Mutations in a minibinder against ribosomal protein bL12

The target was large ribosomal subunit protein bL12 from Phytoplasma australiense.

Target sequence: MAKLTKELFISALKEMSLLEIKELLDGLKEEFGIDPNALAVASAGPSNAPEAEEKTEFTVVMKNFGKNRLPVIKVIREITGLGLLDADKFIKVPDQKVKENVSKALAEDIKAKLEQAGAVIELQ

Starting binder sequence: SMEAEILTLIDLALDARFIARALRRQARREGDGGRRDMKRFIASTLEDLEAMLTQQAEDLMRELDQ

Structure prediction before any mutation:
């Protein structure tokens, strides 16, 4: 019986359509009892701004998404956990608050990533 | 369209990442043994899938910008 290796898995993925990949991922969610609504809320709910000594007074505001929508959408989805359509709507709101009450270090990291994506960012 | 394909790739990549994170969380709750190792293996494989799908999306975005 053949054992699944990463090489065999990658080879199979290269032959699969995007729909087949989605069916695989959905199957894994079912097999392992992963509820995207419950786990996404749990992962996004608590802030990464723990009771660290640094002040959490910074808010990352995106004035606009700039020239390239898709790279900004990708970054916003990574930061916020939003779905694709929600992230698209999110970035179209002028002066959108991306993260509130975060440490300076986190705010600067988010700002740097979004500016690399082409967005215009302000720390407040 | 190319834009729709890029968006699909972004979605699948983030989905794979989400599942990988969930599996690693479950693995931390497991005692030592094969179930922990299995979940870690699957999570690692999904992290590779995320990287591959993200790269495909980025390649298409580069073509779109040309």
């Amino acid at each position: 019986m053949a054992k699944l290796t990463k090489e065999l898995f990658i080879s199979a993925l290269k032959e699969m359509s995007l729909l087949e990949i989605k069916e695989l991922l959905d199957g894994l969610k079912e097999e392992f009892g992963i509820d995207p609504n419950a786990l996404a809320v749990a992962s996004a709910g608590p802030s990464n701004a723990p009771e660290a000594e640094e002040k959490t007074e910074f808010t990352v505001v995106m004035k606009n998404f700039g020239k390239n929508r898709l790279p900004v959408i990708k970054v916003i989805r990574e930061i916020t956990g939003l779905g694709l359509l929600d992230a698209d709507k999110f970035i179209k709101v002028p002066d959108q608050k991306v993260k509130e009450n975060v440490s300076k270090a986190l705010a600067e990291d988010i700002k740097a990533k979004l500016e690399q994506a082409g967005a215009v960012i302000e720390l407040q | 369209s190319m834009e729709a394909e890029i968006l699909t790739l972004i979605d699948l990549a983030l989905d794979a990442r989400f599942i990988a994170r969930a599996l690693r969380r479950q693995a931390r709750r497991e005692g030592d043994g094969g179930r922990r190792d299995m979940k870690r293996f699957i999570a690692s494989t999904l992290e590779d899938l995320e990287a591959m799908l993200t790269q495909q999306a980025e390649d298409l975005m580069r073509e779109l910008d040309q």

All structures and binding effects described here were computed, and none was measured.

Mutant 1. The Glu58→Arg variant was predicted to be neither a better nor a worse binder than the starting design. Glu58, in the binder's second helix, had formed a salt bridge with target Lys74, whereas the arginine found no steady partner. Reversing the charge removed the pairing at no evident cost, which suggested that this bridge contributed little. The starting design remained the current lead.

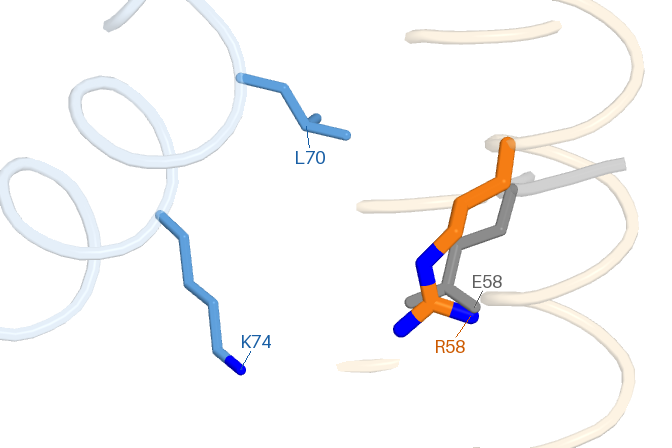
Glu58→Arg beside target Leu70 and Lys74, with the old side chain in gray, the new one in orange and target residues in blue. Only one of the repeated predictions is pictured each time, with dashes for its possible hydrogen bonds; the description keeps to bonds found in a majority of the models.

Mutant 2. The Asp11→Asn mutant was expected to bind the target more avidly than the current lead. Asp11, in the first helix, had made a salt bridge with target Arg77; the neutral amide formed a hydrogen bond with target Arg69 instead. New contacts appeared nearby, with binder Glu3 against target Leu70, binder Leu7 against target Arg69 and binder Ile10 against target Asp88. The gain may have come from this broader fit along the helix as much as from the hydrogen bond itself. This mutant became the current lead.

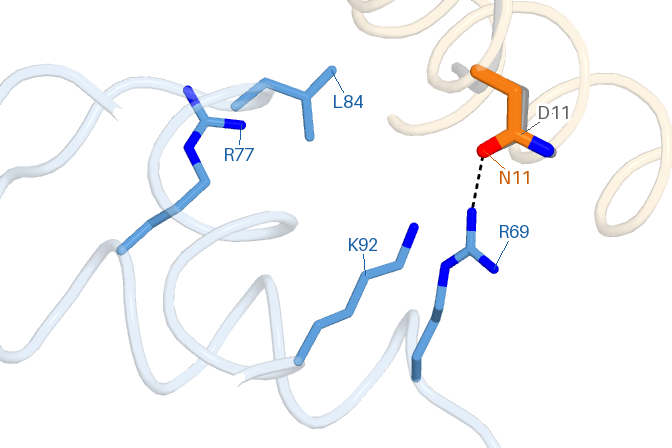
Asp11→Asn with target Arg69, Arg77, Leu84 and Lys92.

Mutant 3. The Ala13→Ile variant was judged likely, in the model, to bind far less avidly than the current lead. Both side chains touched target Leu85 from the first helix. With isoleucine present, however, binder Ile10 and Glu50 lost their contacts with that leucine, and binder Leu53 parted from target Ile21. The branched side chain probably needed more room than the site offered and pushed its neighbours away from the target. Ala13 was kept.

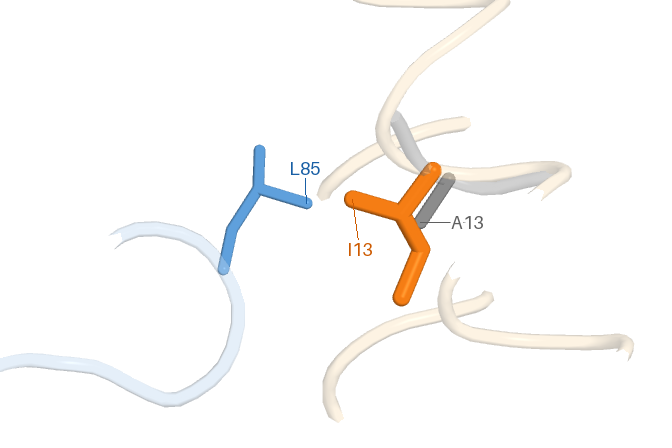
Ala13→Ile with target Leu85.

Mutant 4. The Ile6→Val variant looked, by prediction, like an equal of the current lead. Near the start of the first helix, valine rested against target Leu70 as isoleucine had. The extra carbon of isoleucine was apparently unnecessary for this hydrophobic contact, but removing it brought no advantage, and Ile6 stayed.

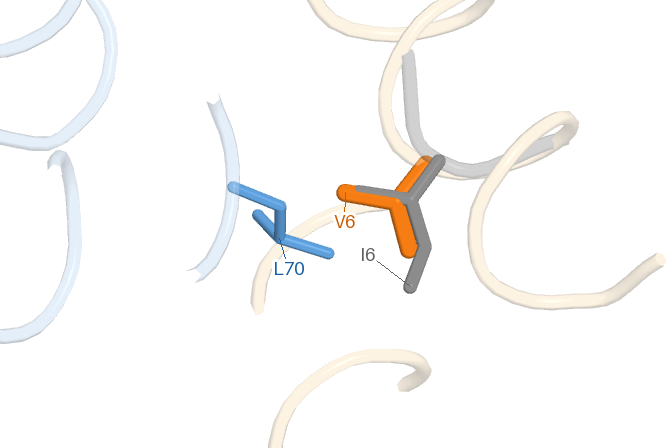
Ile6→Val with target Leu70.

Mutant 5. The Asp65→Glu mutant was expected to bind just as the current lead did. At the end of the second helix, the longer acid preserved the salt bridge with target Lys74 and also lay against that lysine's side chain. Either acid could evidently reach this flexible partner, and the added contact made no appreciable difference. The mutation was not carried forward.

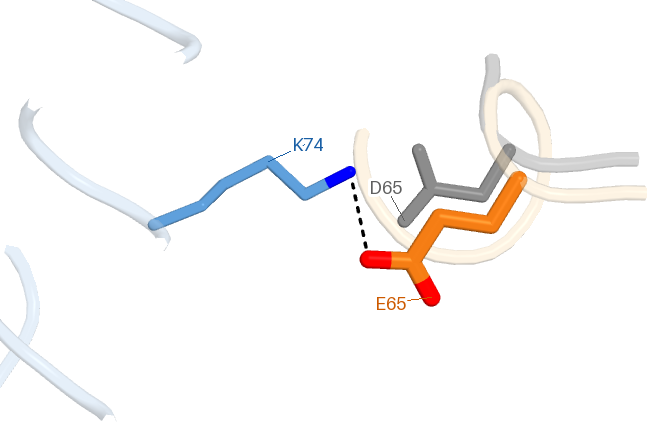
Asp65→Glu with target Lys74.

Mutant 6. The Thr45→Ile variant was predicted to bind more avidly than the current lead. This position in the second helix lay against target Phe9 both before and after the mutation, so the gain did not come from a new partner. Isoleucine retains the branching of threonine but replaces its hydroxyl with an ethyl group, and that larger, wholly nonpolar surface probably suited the aromatic ring better. The mutant, now carrying Asn11 and Ile45, became the current lead.

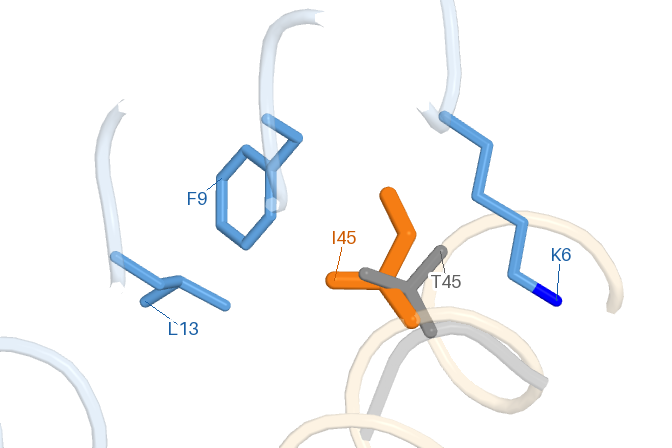
Thr45→Ile with target Lys6, Phe9 and Leu13.

Mutant 7. The Glu63→Val variant came out of the prediction as neither a better nor a worse binder than the current lead. Neither side chain made steady contact with the target from this position late in the second helix. Exchanging a charge for a small hydrophobic group presumably mattered little because there was no partner to respond to it. Glu63 was retained.

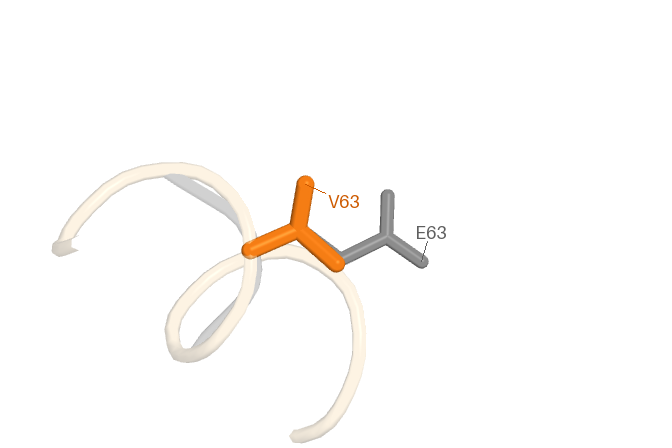
Glu63→Val, with no target residue close enough to be drawn.

Mutant 8. The Gln56→Arg mutant was expected to match the current lead in binding. Gln56, also in the second helix, had no lasting contact with the target, and arginine acquired none despite its length and positive charge. The position appeared to play little part in the interface, and the lead was unchanged.

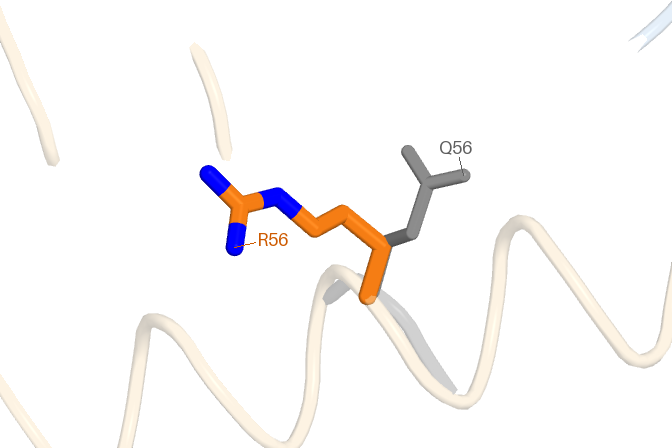
Gln56→Arg, with no target residue near enough to be shown.

Mutant 9. The Gln26→Leu variant was predicted to bind far less avidly than the current lead. Late in the first helix, Gln26 had made a hydrogen bond to the backbone of target Phe32. Leucine, which has no polar side-chain group, only grazed that residue. The binder shifted on the target, and at the other end of the helix its Glu3 and Ile6 left target Leu70 while its Leu7 left target Arg69. The hydrogen bond may therefore have helped position the whole helix. Gln26 was kept.

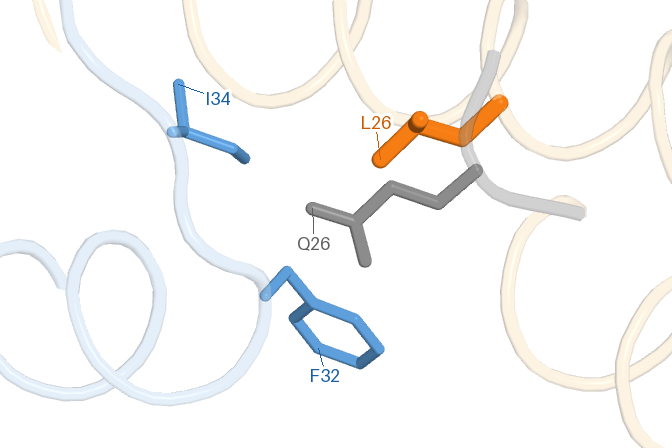
Gln26→Leu with target Phe32 and Ile34.

Mutant 10. The Ala16→Thr variant looked like a much worse binder than the current lead in the prediction. Threonine still met target Leu25 from the middle of the first helix, but that leucine lost its contact with binder Leu12 and touched binder Asp15 instead. A like-charge approach between binder Arg17 and target Lys89 also disappeared, without rescuing the design. A branched, polar side chain probably disturbed the close hydrophobic packing that alanine allowed. The mutation was discarded.

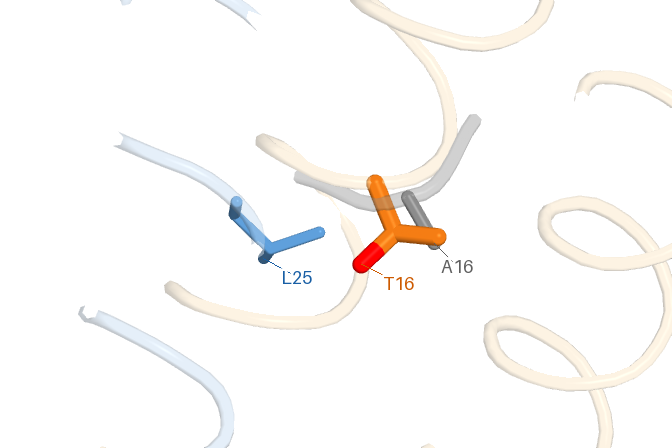
Ala16→Thr with target Leu25.

Mutant 11. The Gln26→His mutant was expected to bind much less avidly than the current lead. Histidine only brushed target Phe32 and Ile34, and the backbone hydrogen bond was lost. The binder moved again, separating its Glu3, Ile6 and Leu7 from target Leu70 and Arg69. New contacts, including a salt bridge from binder Asp65 to target Arg69, did not compensate. Since histidine can form hydrogen bonds yet fared poorly like leucine, the site seemed to need the reach and geometry of glutamine, which was retained.

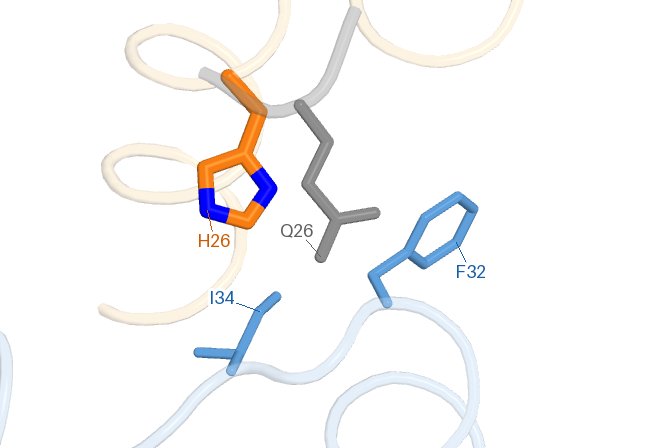
Gln26→His with target Phe32 and Ile34.

Mutant 12. The Leu23→Ile variant was predicted to bind less avidly than the current lead. Leu23, in the first helix, had touched both Phe32 and Ile34 of the target, but isoleucine reached only Phe32. Binder Ile42 also lost its contact with target Leu28. The two side chains are isomers, so moving the branch closer to the backbone probably spoiled the fit to this hydrophobic patch. Leu23 stayed.

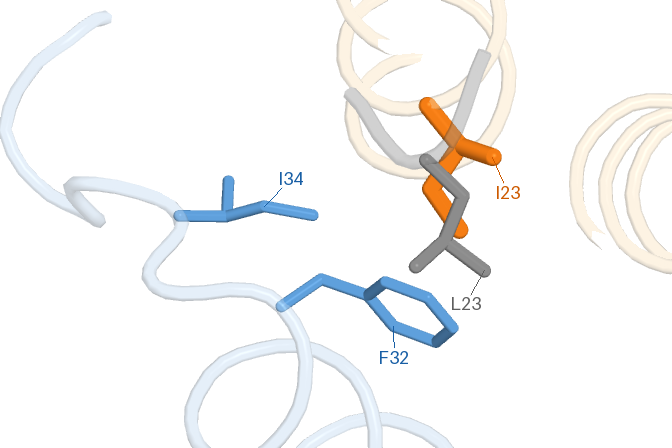
Leu23→Ile with target Phe32 and Ile34.

Mutant 13. The Leu7→Met variant was modelled as a worse binder than the current lead. Leu7 had rested against target Arg69 from early in the first helix. Methionine kept that contact and extended to target Leu70, while binder Glu3 lost its own contact with Leu70. The longer, more flexible chain may simply have displaced a neighbour, although the contacts did not clearly explain the decline. Leu7 was kept.

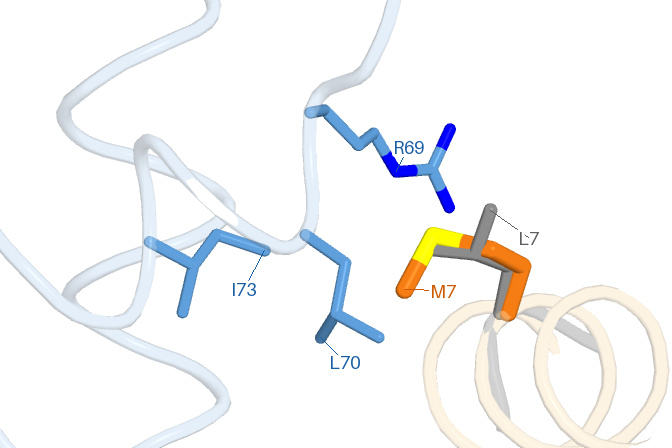
Leu7→Met with target Arg69, Leu70 and Ile73.

Mutant 14. The Phe18→Trp mutant was expected to bind far less avidly than the current lead. From the first helix, Phe18 had lain against Ile34 and Asp35 in a target loop. Tryptophan gave up both and met target Ala38 and Leu39 further along the chain. The larger ring system probably could not occupy the same place, and its new partners appeared to be a poor substitute. The mutation was not adopted.

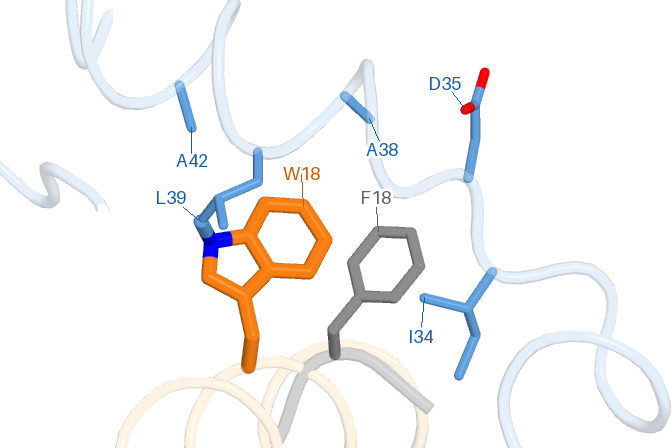
Phe18→Trp with target Ile34, Asp35, Ala38 and Leu39.

Mutant 15. The Ile45→Asn variant was predicted to bind much less avidly than the current lead. Asparagine still touched target Phe9, as did binder Leu49 now, but the binder settled in a different position. Its Leu7 and Asn11 lost their contacts with target Arg69, and its Ile10 left target Asp88. Together with the earlier gain on replacing threonine, this suggested that the surface at Phe9 favored nonpolar side chains over polar ones. Ile45 was retained.

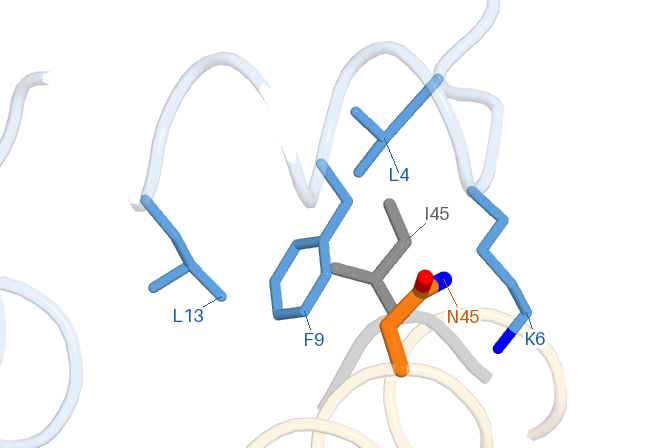
Ile45→Asn with target Leu4, Lys6, Phe9 and Leu13.

Mutant 16. The Glu58→Asp variant looked, in the model, like a worse binder than the current lead. In this lead, Glu58 paired with target Arg77 and also leaned against target Leu84. Aspartate kept the salt bridge but lost the leucine contact, and a new contact between binder Leu7 and target Leu70 did not offset the change. Side-chain length may have mattered more than charge here. That would fit the tolerance of the long arginine, although it was tried in the starting design, where Glu58 had a different partner. Glu58 stayed.

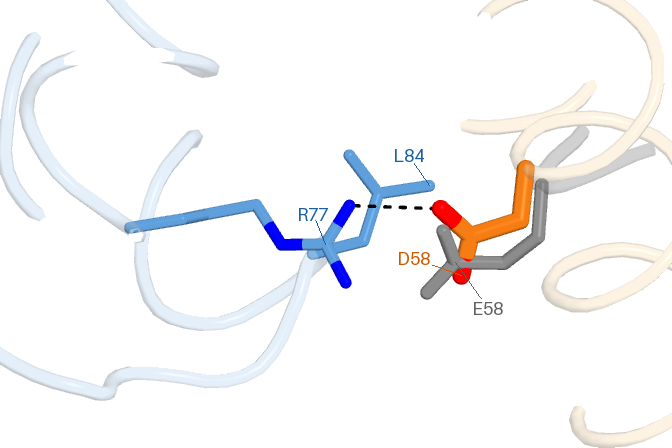
Glu58→Asp with target Arg77 and Leu84.

Mutant 17. The Phe41→Tyr mutant was expected to bind far less avidly than the current lead. Phe41, in the second helix, had lain across target Thr5 and Lys6. Tyrosine instead met target Leu4 and made a hydrogen bond to its backbone. Other contacts formed, but binder Glu3, Leu7 and Ile10 lost target Leu70, Arg69 and Asp88, respectively, and binder Arg17 came near the like charge of target Arg77. Satisfying the hydroxyl may have drawn the ring from its original seat, with effects across the interface. Phe41 was kept.

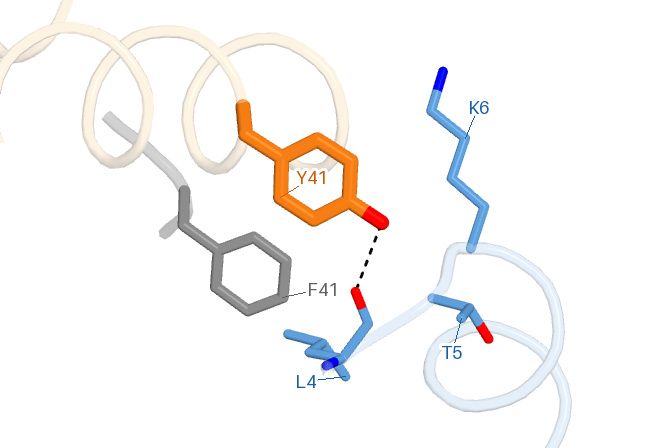
Phe41→Tyr with target Leu4, Thr5 and Lys6.

Mutant 18. The Asp48→Leu variant was predicted to bind much less avidly than the current lead. From the second helix, Asp48 had touched target Lys6 and Ile10 and formed a salt bridge with the lysine. Leucine kept only the Ile10 contact. The binder slid, and its Glu3, Ile6 and Leu7 came away from target Leu70 and Arg69, despite new contacts such as a salt bridge between binder Arg17 and target Glu78. The charge pair with Lys6 probably helped hold the binder in register. The mutation was discarded.

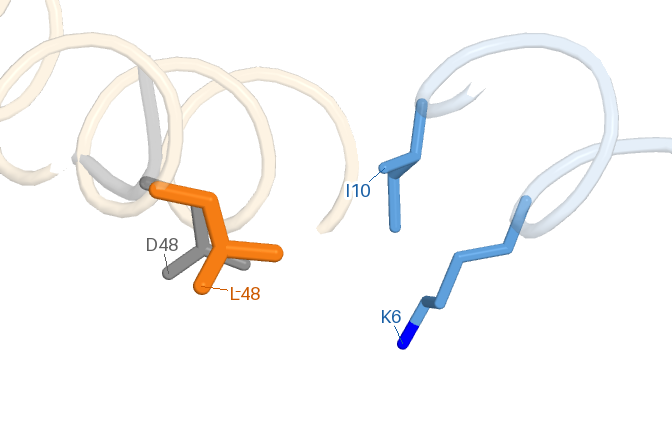
Asp48→Leu with target Lys6 and Ile10.

Mutant 19. The Phe41→Asn variant emerged from the prediction as a far worse binder than the current lead. The small amide made no steady target contact, leaving target Thr5 and Lys6 without the ring. The binder shifted, and its Glu3, Leu7 and Ile10 lost the same partners as with tyrosine, while its Leu7 turned to target Leu85 and its Phe18 to target Leu39. Both replacements suggested that a plain, nonpolar aromatic ring suited this position. The lead was unchanged.

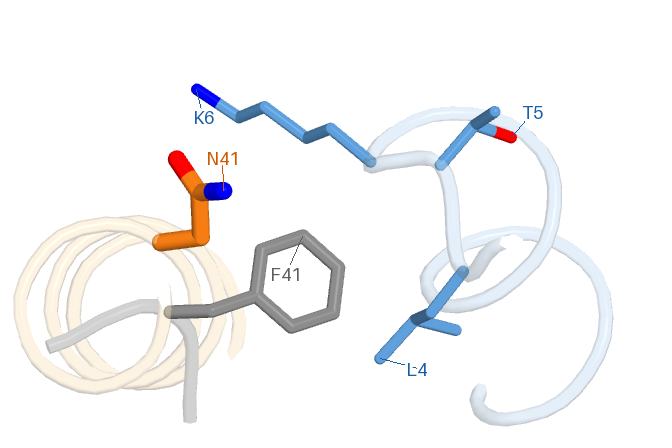
Phe41→Asn with target Leu4, Thr5 and Lys6.

The best design overall was mutant 6, which carried Asp11→Asn and Thr45→Ile. It was predicted to bind far better than the starting design, and its interface was modelled with confidence.

Final binder sequence: SMEAEILTLINLALDARFIARALRRQARREGDGGRRDMKRFIASILEDLEAMLTQQAEDLMRELDQ

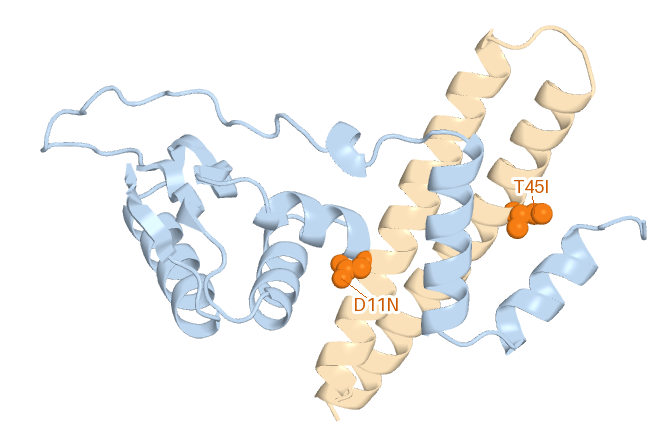
The final complex, with the target in pale blue, the binder in pale orange and the side chains that differ from the start as orange spheres.

For this target, the predictions favored closely fitted hydrophobic side chains on both binder helices. The preferred residues were isoleucine at binder position 45 against target Phe9, phenylalanine at 41 over target Thr5 and Lys6, phenylalanine at 18 beside target Ile34, leucine at 23 across target Phe32 and Ile34, and leucine at 7 against target Arg69. Alanine was favored at binder positions 13 and 16, facing target Leu85 and Leu25. Binder Leu12, Ile19, Ile42 and Leu49 also contacted the target's hydrophobic surface but were not varied.

The favored polar residues were binder Asn11 bonded to target Arg69, binder Gln26 reaching the backbone of target Phe32, and binder Asp48 paired with target Lys6. Glutamate was preferred to aspartate at binder position 58, while positions 6, 56, 63 and 65 tolerated the changes tried. The predictions argued against enlarging the two alanines, putting polar groups at 41 or 45, reshaping the well-fitted side chains at 7, 18 and 23, and giving up the polar anchors at 26 and 48.